How does a helix get a grip on a surface where carboxylates, exposed backbone and a few greasy side chains lie side by side? Every polar group it buries has to give up water and needs a partner in return. That is the problem posed by our target, a YopX protein domain-containing protein.

Here is the target: MTFDDGIVKIYRKVNEAGKGELPKPALSFKSWHYFSYGILGYGRFYEAKKLDEQLEDVINIERNRQIHIGDIVVLEDGTQCSINTIKHLNDEDGIGYTELALGHINEQFDFKD

And here is our starting minibinder, 85 residues long: HRMTEYERFRFRRRKRRLQAALRRLARNPERAEQFEELVERAEDAETVEQLEAVLLEAIARVRGGEDLDAVARAALRRMQEILAQ

Co-folded model of the target and the binder:
């Protein structure tokens, strides 16, 4: 498996609002990774829909155990995604990788400097 | 004619993958002008037919080139995968 479809960026959500202020969610940079697009078809789309999880995409990165549910993934077109699932797998050649199933989010977050 | 929810999802994903392949091709200055045009056409595509026309043209341009370097071969494989889906 190769990771040659581009670069993806991972962010943490932070709340910059002080006590008593309106919530001020923002994205704090965490890491970047080379990625490849994963296998995705009708069956997987339908399974996610059954769980009320609107699937946006599936990507693979080199094995990484520091990405967590609640992190935000930003694709090269600027699309901000949630993470539905994280799976740590090996390909047929024994190469370790992390699969991120990305969910649709209706919000757009500002980036923290 | 209206696309189903799955068809809209598939369309967006195929568009992303095609644009990624085209951007890789356009990074080479000798190819940039012809593939930058295709990036714009893919962005503007609103139908499956429009997107597939860009995809087929991109494949033809890569195959018609005399210099199939590793980047061009990888992009060609990706585009052929997209077409088969």
């Amino acid at each position: 498996m190769t990771f040659d479809d581009g670069i993806v960026k991972i962010y943490r959500k932070v709340n910059e609002a002080g006590k008593g202020e309106l919530p001020k969610p923002a994205l704090s940079f965490k890491s970047w990774h080379y990625f490849s697009y994963g296998i995705l078809g009708y069956g997987r789309f339908y399974e996610a829909k059954k769980l009320d999880e609107q699937l946006e995409d599936v990507i693979n990165i080199e094995r990484n155990r520091q990405i967590h549910i609640g992190d935000i993934v930003v694709l090269e077109d600027g699309t901000q995604c949630s993470i539905n699932t994280i799976k740590h797998l090996n390909d047929e050649d024994g190469i370790g990788y992390t699969e991120l199933a990305l969910g649709h989010i209706n919000e757009q977050f500002d980036f923290k400097d | 004619h209206r696309m189903t929810e799955y068809e809209r999802f598939r369309f967006r994903r195929r568009k992303r993958r095609l644009q990624a392949a085209l951007r890789r091709l356009a990074r080479n200055p000798e190819r940039a002008e012809q593939f930058e045009e295709l990036v714009e056409r893919a962005e503007d595509a609103e139908t499956v037919e429009q997107l597939e026309a860009v995809l087929l043209e991109a494949i033809a341009r890569v195959r018609g080139g005399e210099d199939l370097d590793a980047v061009a071969r990888a992009a060609l494989r990706r585009m052929q995968e997209i077409l088969a889906q």

All the structures and binding outcomes that follow are computed predictions, not measurements.

The binder engages mainly through its first helix. Its Tyr6 and Phe9 lie against the target's Phe45, while a run of arginines reaches toward the target's acidic side chains and backbone. Mutations are always in the binder, and in this helix unless I say otherwise.

We begin with F9W. Phe9 rests against the target's Leu40, Phe45, Leu55 and Glu56. In terms of predicted binding, F9W makes the binder superior to the start. Tryptophan keeps those neighbours, adds the target's Gly41, and hydrogen bonds to the backbone at Leu55 and Glu56. The larger ring and its NH probably suit this partly polar patch. This variant becomes the running best.

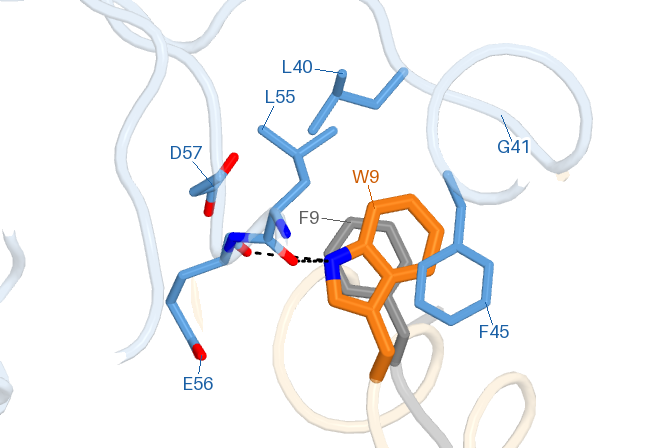
F9W beside target Leu40, Phe45, Leu55 and Glu56, with the old side chain gray, the new one orange and target residues blue. Only one of the repeated predictions is pictured each time, with dashes for its possible hydrogen bonds; the text counts only contacts that most of the models share.

Next comes R12N/R13E. Arg12 forms a salt bridge with the target's Glu56, and Arg13 hydrogen bonds to the backbone of its Leu40. From what the model says, the pair likely diminishes binding greatly. Asn12 finds no lasting partner, and Glu13 sits near the target's Asp57. A lost bridge and like-charge repulsion could both contribute.

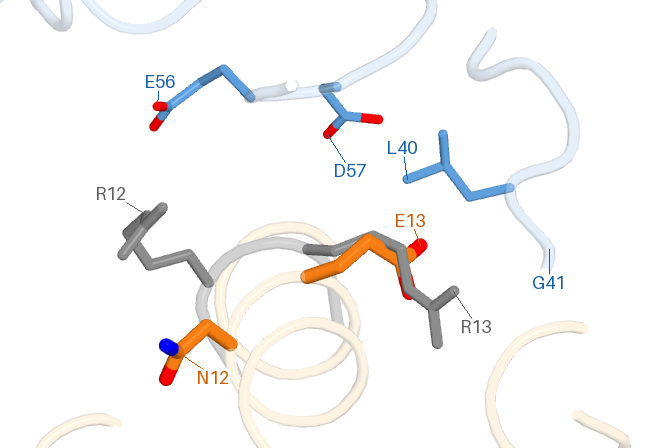
R12N/R13E near target Leu40, Glu56 and Asp57.

R24V replaces an arginine that holds the target's Asp4 by both side chain and backbone. When it is introduced into the running best, predicted binding declines sharply. Valine makes no stable contact, presumably because it has neither the reach nor the charge.

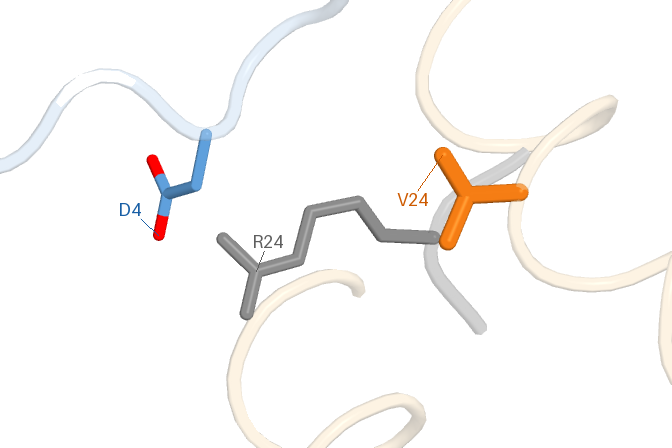
R24V with target Asp4.

W9L/R16I changes the tryptophan on the target's Leu40 and Phe45 patch, along with Arg16, which pairs with the target's Glu56, Asp57 and Asp77. For this variant, computed binding is much lower. The binder shifts, Leu9 lacks the indole's hydrogen bonds, and Ile16 merely leans on Asp77. Either loss of polar contacts could be responsible.

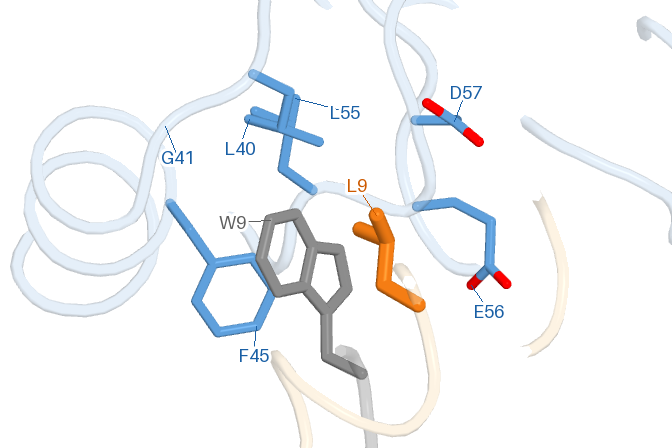
W9L among target Leu40, Phe45, Leu55 and Glu56.

Now take Ala20, which sits against the target's Asp5. A20V: a much worse binder, by prediction. Valine meets the target's Glu76 instead, and the binder's Trp9 loses some packing. Perhaps a branched side chain here changes how the helix settles.

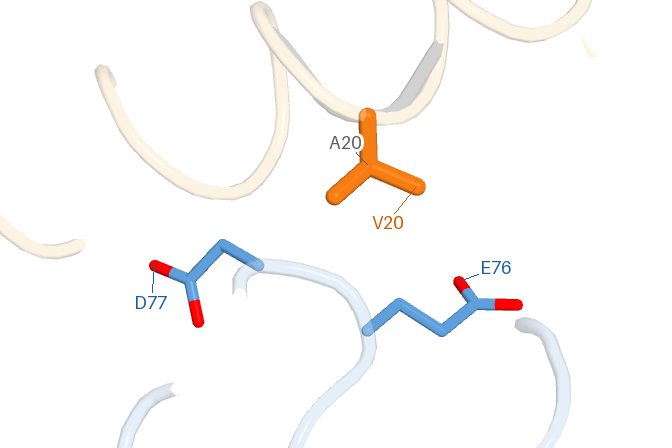
A20V near target Glu76 and Asp77, with the old binder overlaid on the new pose.

R17S replaces an arginine that lies on the target's Tyr37, hydrogen bonds to its Gly38 backbone and pairs with its Asp57. In terms of modelled binding, the variant is far inferior to the running best. Serine only grazes Tyr37, and seems too short to reach the other partners.

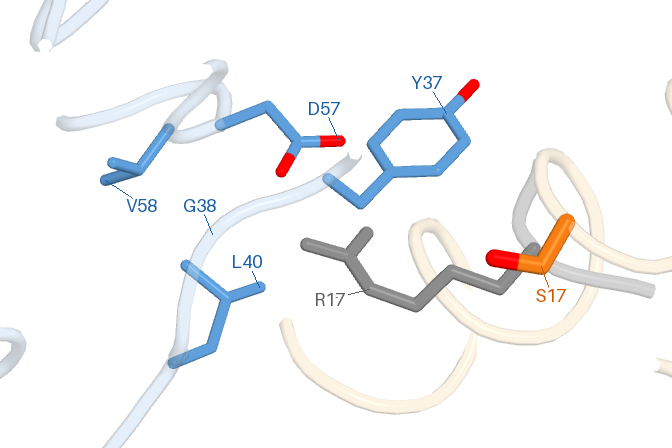
R17S facing target Tyr37, Gly38 and Asp57.

R17M offers those same partners a long, neutral side chain. From what the model says, it likely diminishes binding greatly. Methionine keeps the packing on the target's Tyr37 but neither polar interaction, which suggests that length cannot stand in for the guanidinium group.

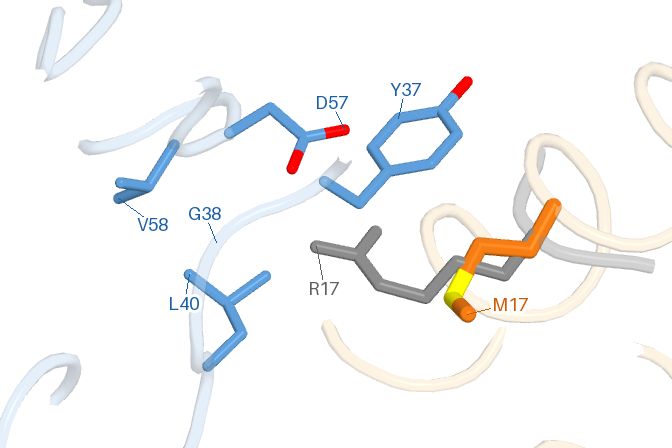
R17M facing target Tyr37, Gly38 and Asp57.

R24D reverses the charge on the residue that pairs with the target's Asp4. When it enters the running best, predicted binding declines. Aspartate has no persistent contact, so the missing arginine interactions are again the likely cause. The contacts don't explain why it costs less than valine.

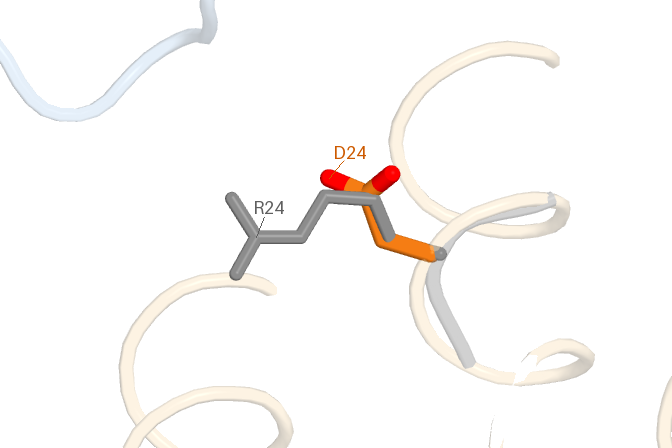
R24D, with the old binder overlaid on the new pose and no target residue near enough to draw.

R13A/E37Q shortens the arginine that contacts the target's Leu40, and neutralizes a glutamate in helix 2 with no regular target partner. For this pair, computed binding is much higher. Ala13 just brushes the target's Asp57, and Gln37 remains unengaged, but the binder settles differently. Its Tyr6 moves to the target's Gln54, Leu55 and His104, and its Trp9 now lies against the target's Glu56, Cys81, Leu102, Gly103 and His104. Removing a bulky arginine may permit this arrangement, although neither mutation is tested alone. Both join F9W in the running best.

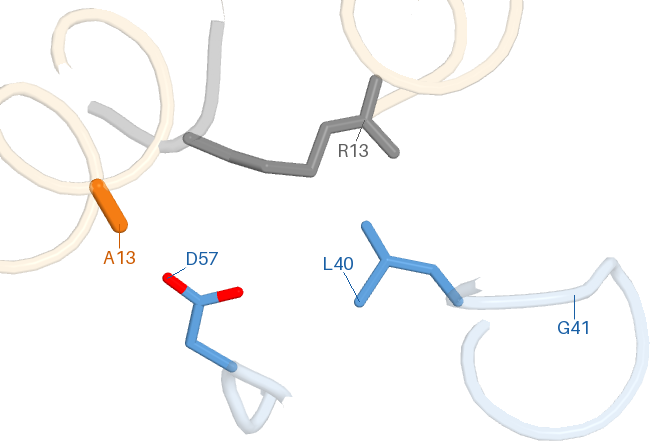
R13A near target Leu40, Gly41 and Asp57.

Now consider that repositioned Trp9 together with Glu81 in helix 4, which hydrogen bonds to the target's Leu40 backbone. W9S/E81M: a worse binder, the model predicts. The pose changes, Ser9 only skims the surface around the target's Leu55, and Met81 has no consistent contact. Lost ring packing is a plausible cause, but we can't separate it from the change at position 81.

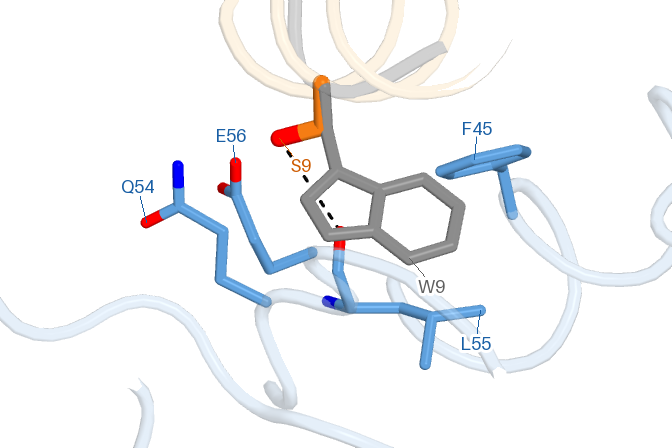
W9S near target Phe45, Gln54, Leu55 and Glu56, with the old binder overlaid on the new pose.

R10D replaces an arginine resting on the target's Leu55. In terms of expected binding, it makes the binder inferior to the running best. Aspartate loses that contact, and the binder's Tyr6 leaves the target's His104 for its earlier neighbour, Tyr42. A short acid may both pack poorly and sit uneasily near this acidic surface.

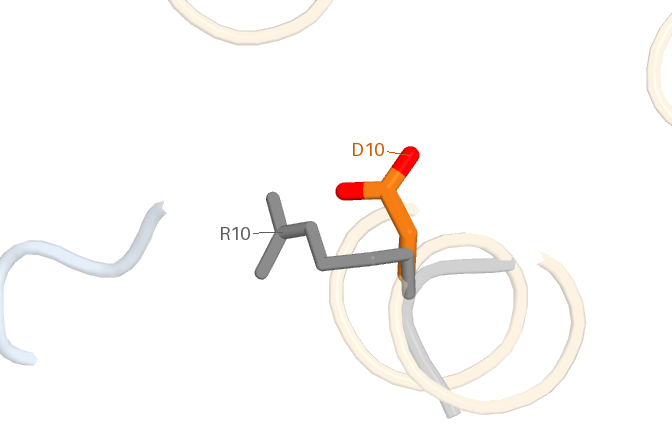
R10D, with the old binder overlaid on the new pose and no target residue within drawing range.

Q85T alters the binder's C-terminal residue, which lightly touches the target's Leu40 and Phe45. From what the model says, it likely diminishes binding. Threonine packs against Leu40, yet the binder moves and its Tyr6 again leaves the target's His104. The local contacts offer no clear reason for that move.

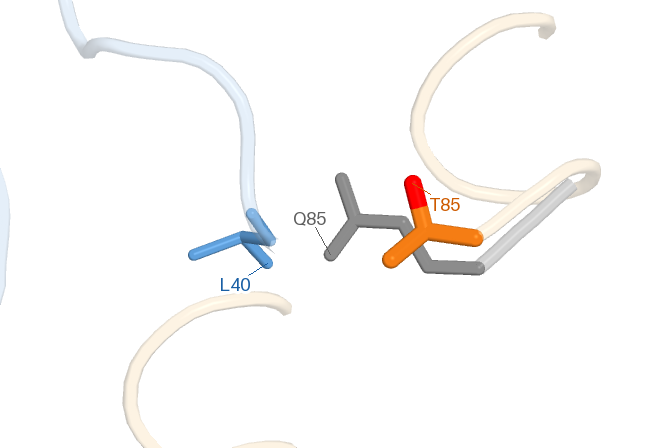
Q85T beside target Leu40, with the old binder overlaid on the new pose.

R78K is in helix 4, where Arg78 pairs with the target's Asp5, lies against its Tyr37 and hydrogen bonds to that tyrosine's backbone. When lysine is introduced, modelled binding declines. It bridges to the target's Asp4 and Asp5 but lets go of Tyr37, and the pose changes. Charge alone is apparently not enough.

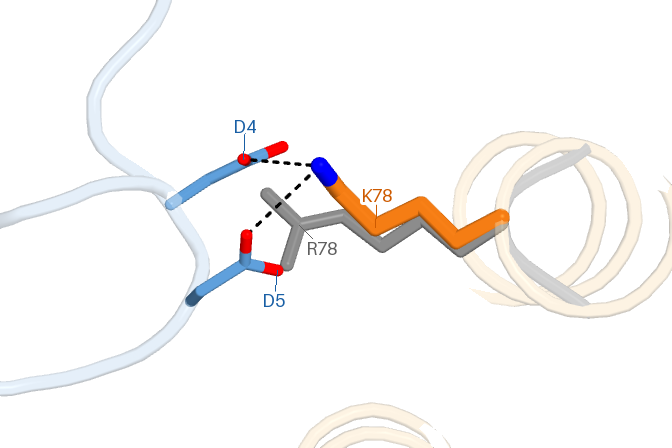
R78K with target Asp4 and Asp5, the old binder overlaid on the new pose.

R17I returns us to Arg17, which now touches the target's Tyr37 and Leu40, pairs with its Asp57, and hydrogen bonds to its backbone at Gly38 and Val58. For R17I, predicted binding is much lower. In a shifted pose, isoleucine rests on the target's Tyr37 and Glu56. As with serine and methionine, the lost polar network is the likely cost.

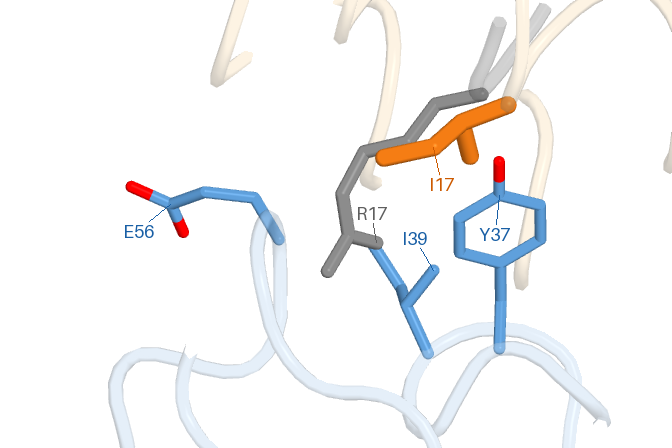
R17I near target Tyr37, Ile39 and Glu56, with the old binder overlaid on the new pose.

Suppose we restore phenylalanine where Trp9 meets the target's Cys81 and Leu102 through His104. W9F: a worse binder, as computed. The smaller ring returns to the target's Leu40 and Phe45, and the binder's Tyr6 loses its newer partners. Tryptophan therefore seems to help hold the rearranged pose.

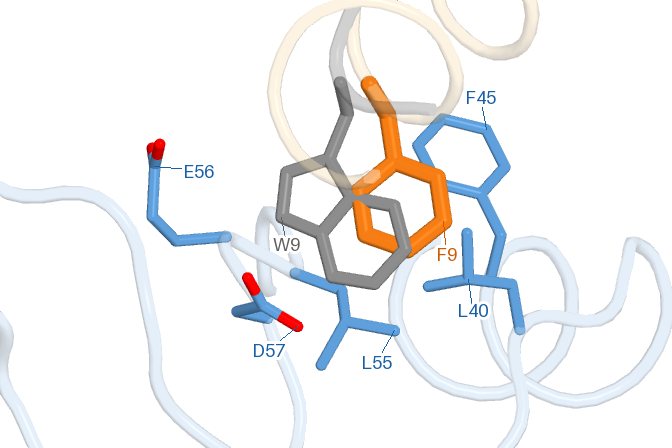
W9F among target Leu40, Phe45, Leu55 and Glu56, with the old binder overlaid on the new pose.

A13Q/A20S changes Ala13, in glancing contact with the target's Asp57, and Ala20, which sits on its Asp5 and Tyr37. In terms of predicted binding, this variant is inferior to the running best. Gln13 reaches the target's Leu40 and Ser20 hydrogen bonds to Tyr37, but contacts of the starting pose reappear. Extra bulk or polarity at either position may be the reason.

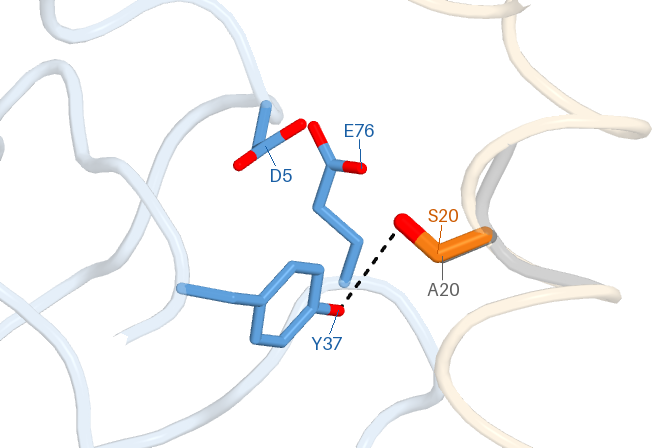
A20S near target Asp5, Tyr37 and Glu76, with the old binder overlaid on the new pose.

So the best design overall is F9W/R13A/E37Q, predicted to bind far better than the start, with a confidently modelled interface.

Here is its sequence: HRMTEYERWRFRARKRRLQAALRRLARNPERAEQFEQLVERAEDAETVEQLEAVLLEAIARVRGGEDLDAVARAALRRMQEILAQ

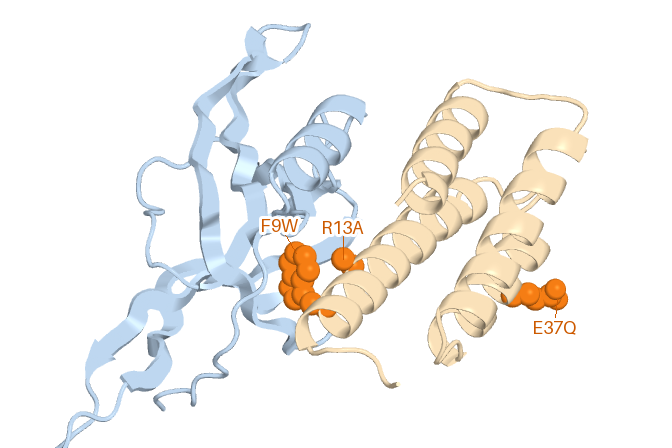
The final complex, with the target pale blue, the binder pale orange and the side chains changed by F9W/R13A/E37Q as orange spheres.

What, then, does this target want? The predictions favor tryptophan at binder position 9, packed beside the target's Cys81 and His104, with the binder's Tyr6 and Arg10 engaging the target's Leu55. They favor arginine where a carboxylate lies near accessible backbone: at 17 for the target's Asp57, Gly38 and Val58, and at 24 and 78 for the region around its Asp4 and Asp5. The binder's Arg16 and Glu81 also make contacts, though each changes only in a paired mutation.

Between these long side chains, the predictions favor alanine at 20 and probably at 13, where the evidence again comes from pairs. They disfavor acids at 10 and 24, neutral replacements at 17 and 24, lysine at 78 and threonine at 85. And they caution against trusting a new local contact if it comes with a shift that unseats the binder's aromatic residues.